# Fitting a minibinder to a helical enzyme surface

A helical surface that mixes leucines with polar and charged side chains poses a chemical problem. Covering nonpolar atoms releases ordered water, but covering polar atoms costs hydrogen bonds that the binder may have to replace. Here the surface belongs to 2-oxo-4-hydroxy-4-carboxy-5-ureidoimidazoline decarboxylase from Bacillaceae, and the binder has 81 residues.

Target sequence: MNNVSIQYINQLSKQHFVSLVGDIFEHSAWVAEEVYPKRPFSSVEQLHEKMKEIVAQASAEKQLELLQAHPNLGANIAMTSASTAEQTKAGLQNLTQDEYEQFSSLNQTYMEKFPFPFILAVRGKQKEDIYKAMQNRLLNTEQAEFDTALEEVYKIAFFRLTDKVIEDKEAKKRA

Starting binder: MTEEEKAKLAILYAGSEYARYVSGAKNDPEKKEYYKSKIQELGKKFPEEFVEAANMVIHIYEDKPEIVKEFKKLLEEHKNQ

Co-folded model of the target and the binder:
Amino acid sequence: MNNVSIQYINQLSKQHFVSLVGDIFEHSAWVAEEVYPKRPFSSVEQLHEKMKEIVAQASAEKQLELLQAHPNLGANIAMTSASTAEQTKAGLQNLTQDEYEQFSSLNQTYMEKFPFPFILAVRGKQKEDIYKAMQNRLLNTEQAEFDTALEEVYKIAFFRLTDKVIEDKEAKKRA
Amino acid sequence: MTEEEKAKLAILYAGSEYARYVSGAKNDPEKKEYYKSKIQELGKKFPEEFVEAANMVIHIYEDKPEIVKEFKKLLEEHKNQ
């Protein structure tokens, strides 16, 4: 997977731009489509901020659809390659049977309370951090948790962007 | 995790499972009794963690009166031990 420069991105057609970054927000290519006219982007951070602004200003219905498009953390650990890689880094692939059952049951409890899956940016976290986050977030109001879940989506999007897009200086080094 | 943190998680898990049988979302009398007994067993060993986890269940299921009533009953019974 070759990284591209922000300068390269600024020169793409809409079709190629959306093909490249349309999956940054889970199953939500409309974010890439709406951010395209805001070129040129000065940095990966600015691109992320402009995409984030589009999501933040979208209707609550579109925001909910974005949240609902995410896989359940832990419930499908072995089923998605991208989610599997992030979960492996967090140690989720090494759960005991008891830990897996506890995590799955708490995830089900979350889904009974909130109309979207439990979303957490797991990069750099251990399984204990994830259990604690889930326990704490189960106590949130619906609106507070909706906002929290969106913030986690924004973090995930940033990690995905930085995995694909680098600054011009870094791109020249890697080319 | 400390033993107390593990106990709170285990009680929250068993409590969430028990709540599903209390509400009728699941209907297995042997499993219902199993989870109730598990909560009570852990509560004797970890009394503070039981109170914390039971109150979490009450908060999580605040719109389910049958669950709230049952866990308030469990808290009251625990207090009288």

All structures and outcomes here are predictions from modeled interfaces, with nothing measured. The binder meets the target mainly through helices 1 and 3. Each variant makes one substitution in the binder and is compared with the reference, the best design so far.

## E5N

E5, in binder helix 1, forms a salt bridge with target K132. Changing it to asparagine is predicted to be deleterious. The variant yields no reliable bound arrangement, so its contacts cannot be read. Lost charge pairing is a possible cause.

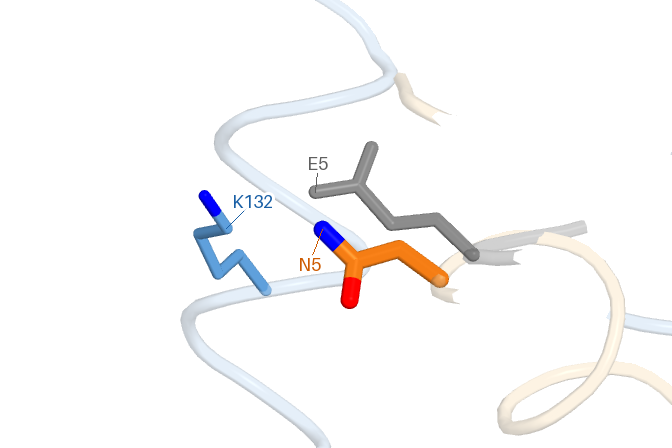
E5N beside target K132, with the old side chain gray, the new one orange and target residues blue, as in every close-up. The close-ups each come from a single predicted structure, whose polar contacts are dashed; the text goes by what most predictions agree on, which may be fewer bonds.

## S16W

Binder S16, also in helix 1, only grazes target L106 and T109. Tryptophan here is expected to hurt badly. The complex can no longer be modeled with confidence, perhaps because the rigid double ring is too large for the space between the helices.

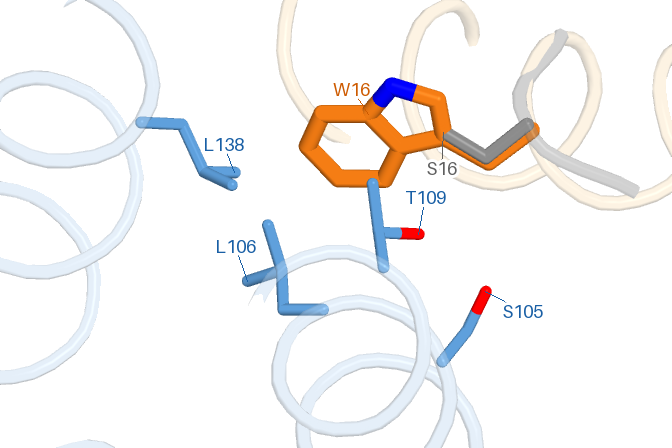
S16W with target S105, L106, T109 and L138.

## L9R

In helix 1, binder L9 rests against target Y131 and Q135. The substitution to arginine is predicted to be neutral. R9 keeps Y131 and forms a salt bridge with target E128, but leaves Q135. Binder Y13 gains target E101, while binder L12 loses target L106. These gains and losses may cancel, and L9 stays.

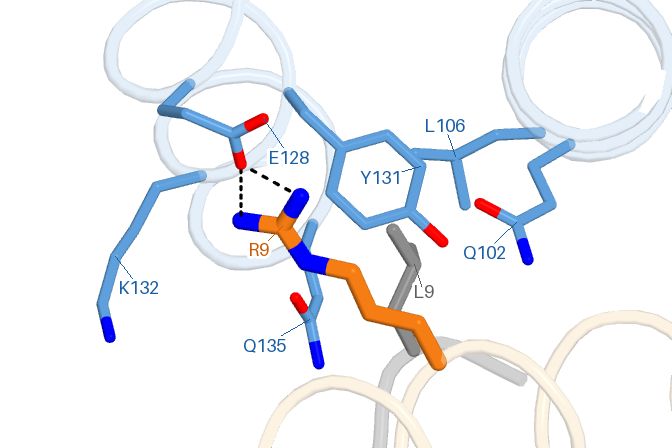
L9R among target Q102, L106, E128, Y131, K132 and Q135.

## K8S

Binder K8, in helix 1, makes only glancing contact with target Q135. Shortening it to serine is expected to make little difference. S8 is just as marginal, which suggests a peripheral position, and binder L9 loses its packing with Q135. The reference is unchanged.

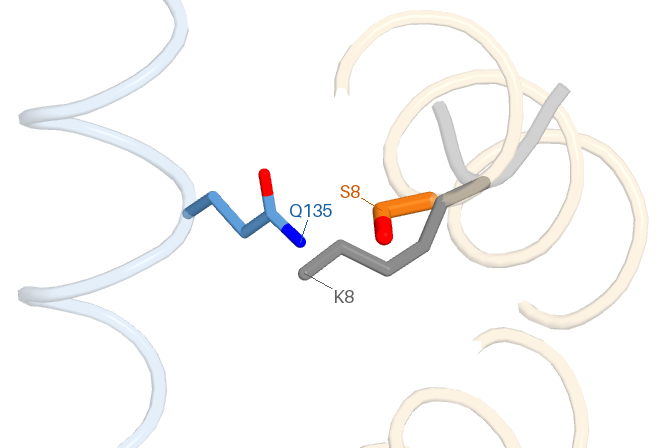
K8S near target Q135.

## H59I

H59, in binder helix 3, lies against target L139 and hydrogen-bonds to its backbone. Isoleucine is predicted to be beneficial, and this variant becomes the reference. I59 keeps the packing and gives up the hydrogen bond. A branched hydrocarbon probably suits the leucine better than a polar ring does, enough to outweigh the lost bond.

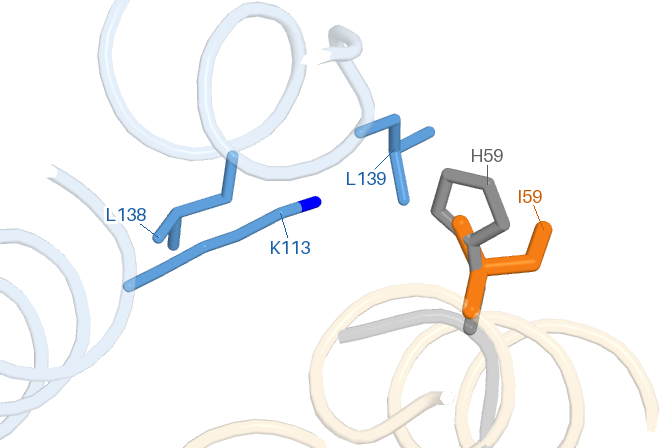
H59I with target K113, L138 and L139.

## S16L

In the current reference, binder S16 brushes target S105 and T109. The model expects leucine to help greatly, so S16L joins H59I in the reference. L16 packs against T109, and binder I60 gains target L139, although binder L12 loses L106 and binder Y61 loses T109. Leucine likely fills space that serine leaves empty, without the bulk of tryptophan.

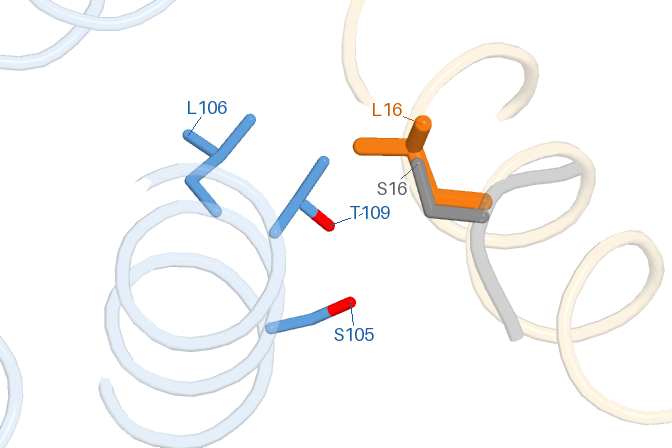
S16L alongside target S105, L106 and T109.

## E5D

This substitution shortens binder E5, the salt-bridge partner of target K132, while keeping its charge. The predicted effect is neutral, and E5 stays. D5 scarcely reaches K132, so a close salt bridge appears dispensable. Since similarly sized asparagine is predicted to hurt, the negative charge may be what matters.

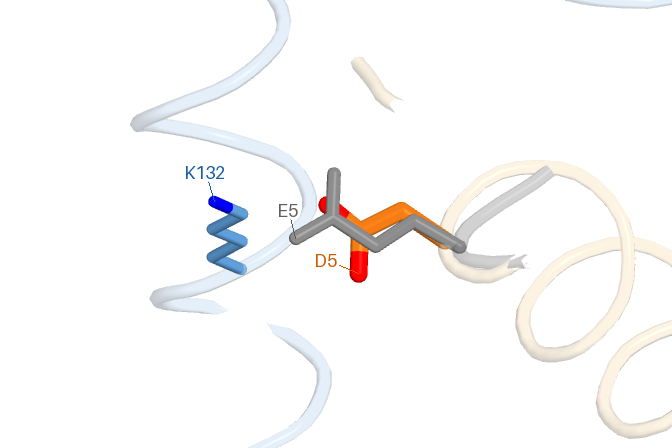
E5D opposite target K132.

## K26H

Binder K26 sits in a loop and just skims target Q108. With histidine, predicted binding is about the same, and the substitution is not kept. H26 has no persistent contact with the target, suggesting that this position contributes little.

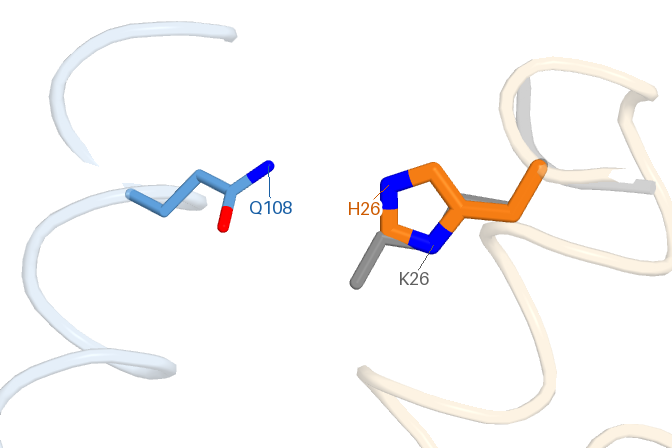
K26H near target Q108.

## E17L

E17, in binder helix 1, hydrogen-bonds to target S105. Leucine in its place is predicted to be strongly deleterious. L17 hardly meets S105, and the hydrogen bond from binder Y61 to target E112 also disappears. The serine hydroxyl probably loses a polar partner while leucine offers almost no packing in return.

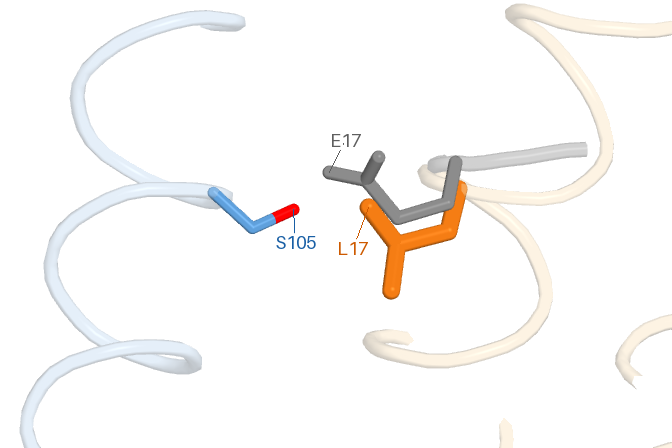
E17L beside target S105.

## Y13V

Binder Y13, in helix 1, spreads across target E101, Q102 and S105. Trimming it to valine is expected to help, and Y13V is carried forward. V13 touches only Q102. Binder R20 also loses its hydrogen bonds to S105, and binder Y61 its bond to E112. The contacts do not explain the gain, though a smaller side chain might let the helix settle more comfortably.

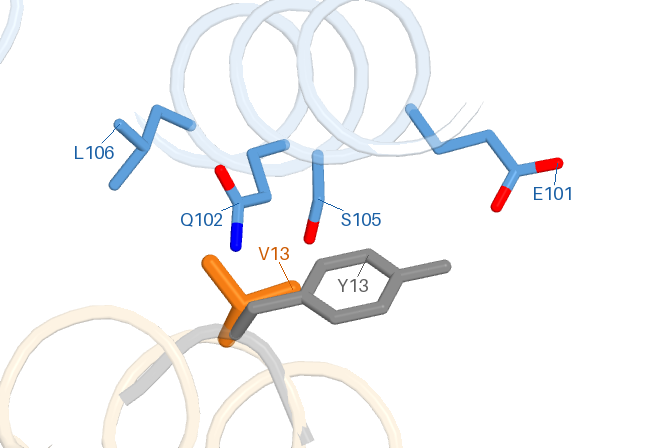
Y13V with target E101, Q102, S105 and L106.

## L9Q

Binder L9 now nestles against target Q102, Y131 and Q135. Glutamine is predicted to be deleterious. Q9 still packs against Y131 and Q135, and it hydrogen-bonds to Q102 and Q135. Those bonds may not repay the cost of taking an amide out of water. Arginine perhaps escapes a net penalty because its long chain carries the polar tip out to E128.

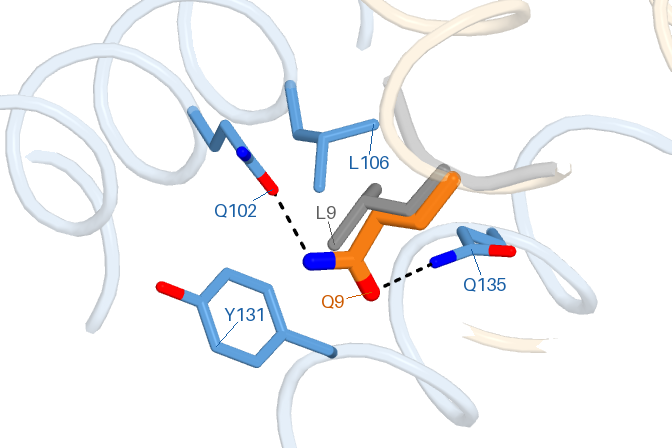
L9Q among target Q102, L106, Y131 and Q135.

## L16M

Binder L16 leans on target T109. Swapping it for methionine comes out neutral in the prediction, so leucine remains. M16 reaches S105 and L106 as well as T109, but its greater flexibility may offset the wider contact. Both residues fit the idea that this space suits a medium-sized nonpolar chain.

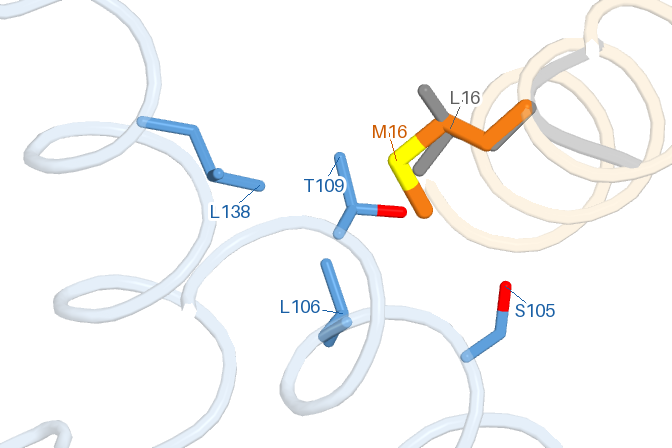
L16M with target S105, L106, T109 and L138.

## R20H

R20, in binder helix 1, lies along target Q108, hydrogen-bonds to T109 and forms a salt bridge with E112. Histidine is expected neither to help nor to hurt, and R20 is retained. H20 keeps only a hydrogen bond to E112, while binder Y61 regains its own bond to that glutamate. Satisfying E112 may matter more than how it is done.

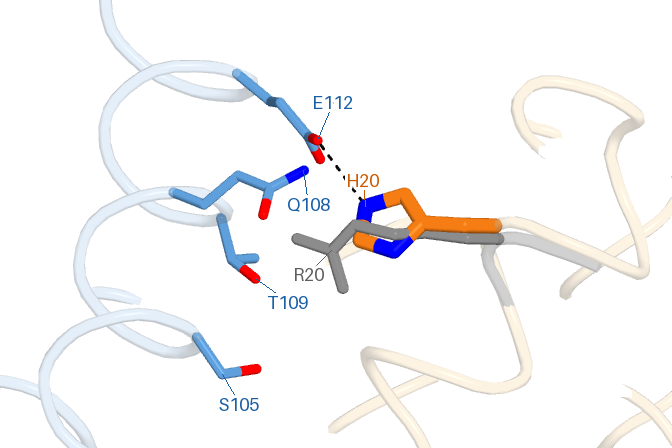
R20H facing target S105, Q108, T109 and E112.

## M56L

In helix 3, binder M56 spans target Q135 and L139. Although leucine is chemically similar, it is expected to hurt severely. L56 holds L139 but loses Q135. Hydrogen bonds return from binder R20 to the target S105 backbone and from binder Y61 to E112, without rescuing the variant. Methionine's longer, unbranched chain probably fits where leucine's fork cannot.

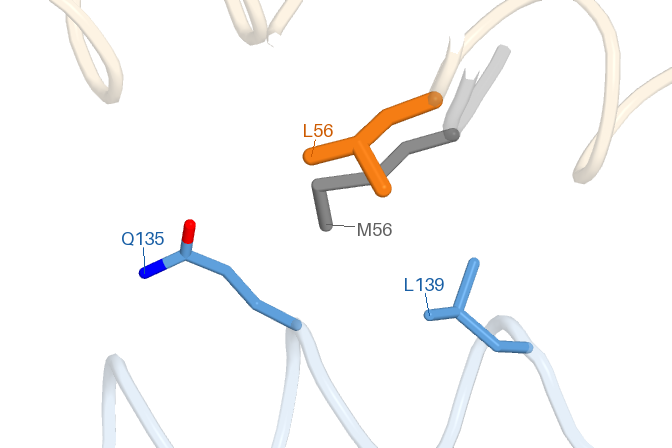
M56L beside target Q135 and L139.

## I60N

Binder I60, in helix 3, sits against target L138 and L139. For asparagine, the prediction is strongly deleterious. N60 loses both leucines and hydrogen-bonds to target K113 instead. A bond to an exposed lysine is probably poor compensation for uncovering a hydrophobic patch.

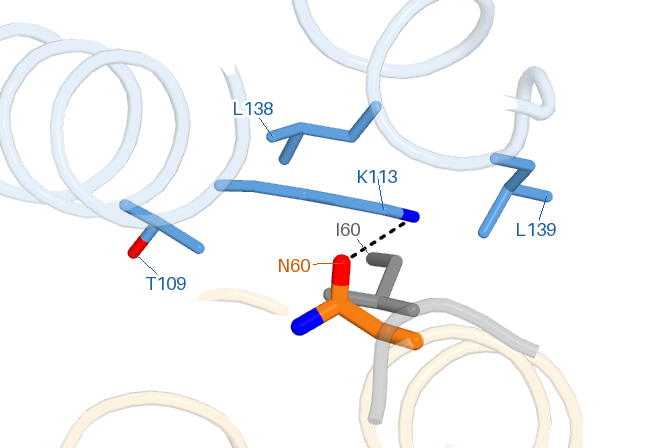
I60N with target T109, K113, L138 and L139.

## The resulting design

The best design carries H59I, S16L and Y13V. Its interface is modeled with confidence, and it is predicted to bind far better than the starting binder.

Final binder: MTEEEKAKLAILVAGLEYARYVSGAKNDPEKKEYYKSKIQELGKKFPEEFVEAANMVIIIYEDKPEIVKEFKKLLEEHKNQ

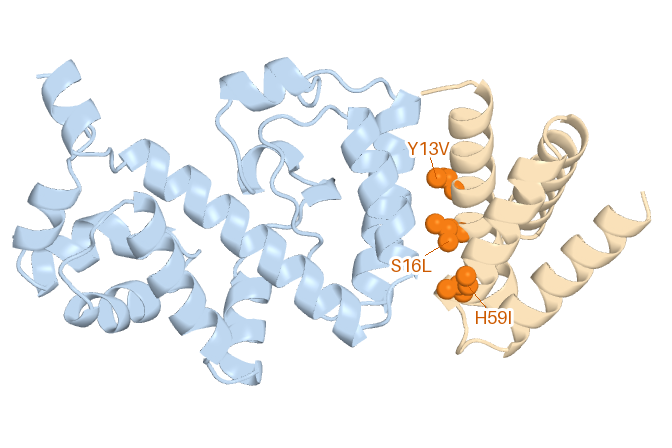
The whole final complex, with the target pale blue, the binder pale orange and side chains that differ from the start shown as orange spheres.

## What this target wants from a binder

The predictions favor nonpolar cover from helix 3 over target L138 and L139, with isoleucine at binder positions 59 and 60 and methionine at 56, which also reaches Q135. In helix 1, they favor leucine or methionine at 16 against target T109, and valine over tyrosine at 13 against Q102. Leucine at 9 suits target Y131 and Q135, with arginine an even trade.

Among polar contacts, the predictions support glutamate at binder position 17 for target S105 and an acidic residue at 5 near K132. Either arginine or histidine at 20 can serve target E112. Binder positions 8 and 26 appear tolerant, on limited evidence.

The choices predicted to hurt are tryptophan at 16, leucine at 17 or 56, and an amide side chain at 5, 9 or 60. Extra hydrogen bonds alone are a poor guide, because the modeled gains here come from nonpolar side chains of suitable size and shape, even where a hydrogen bond is given up.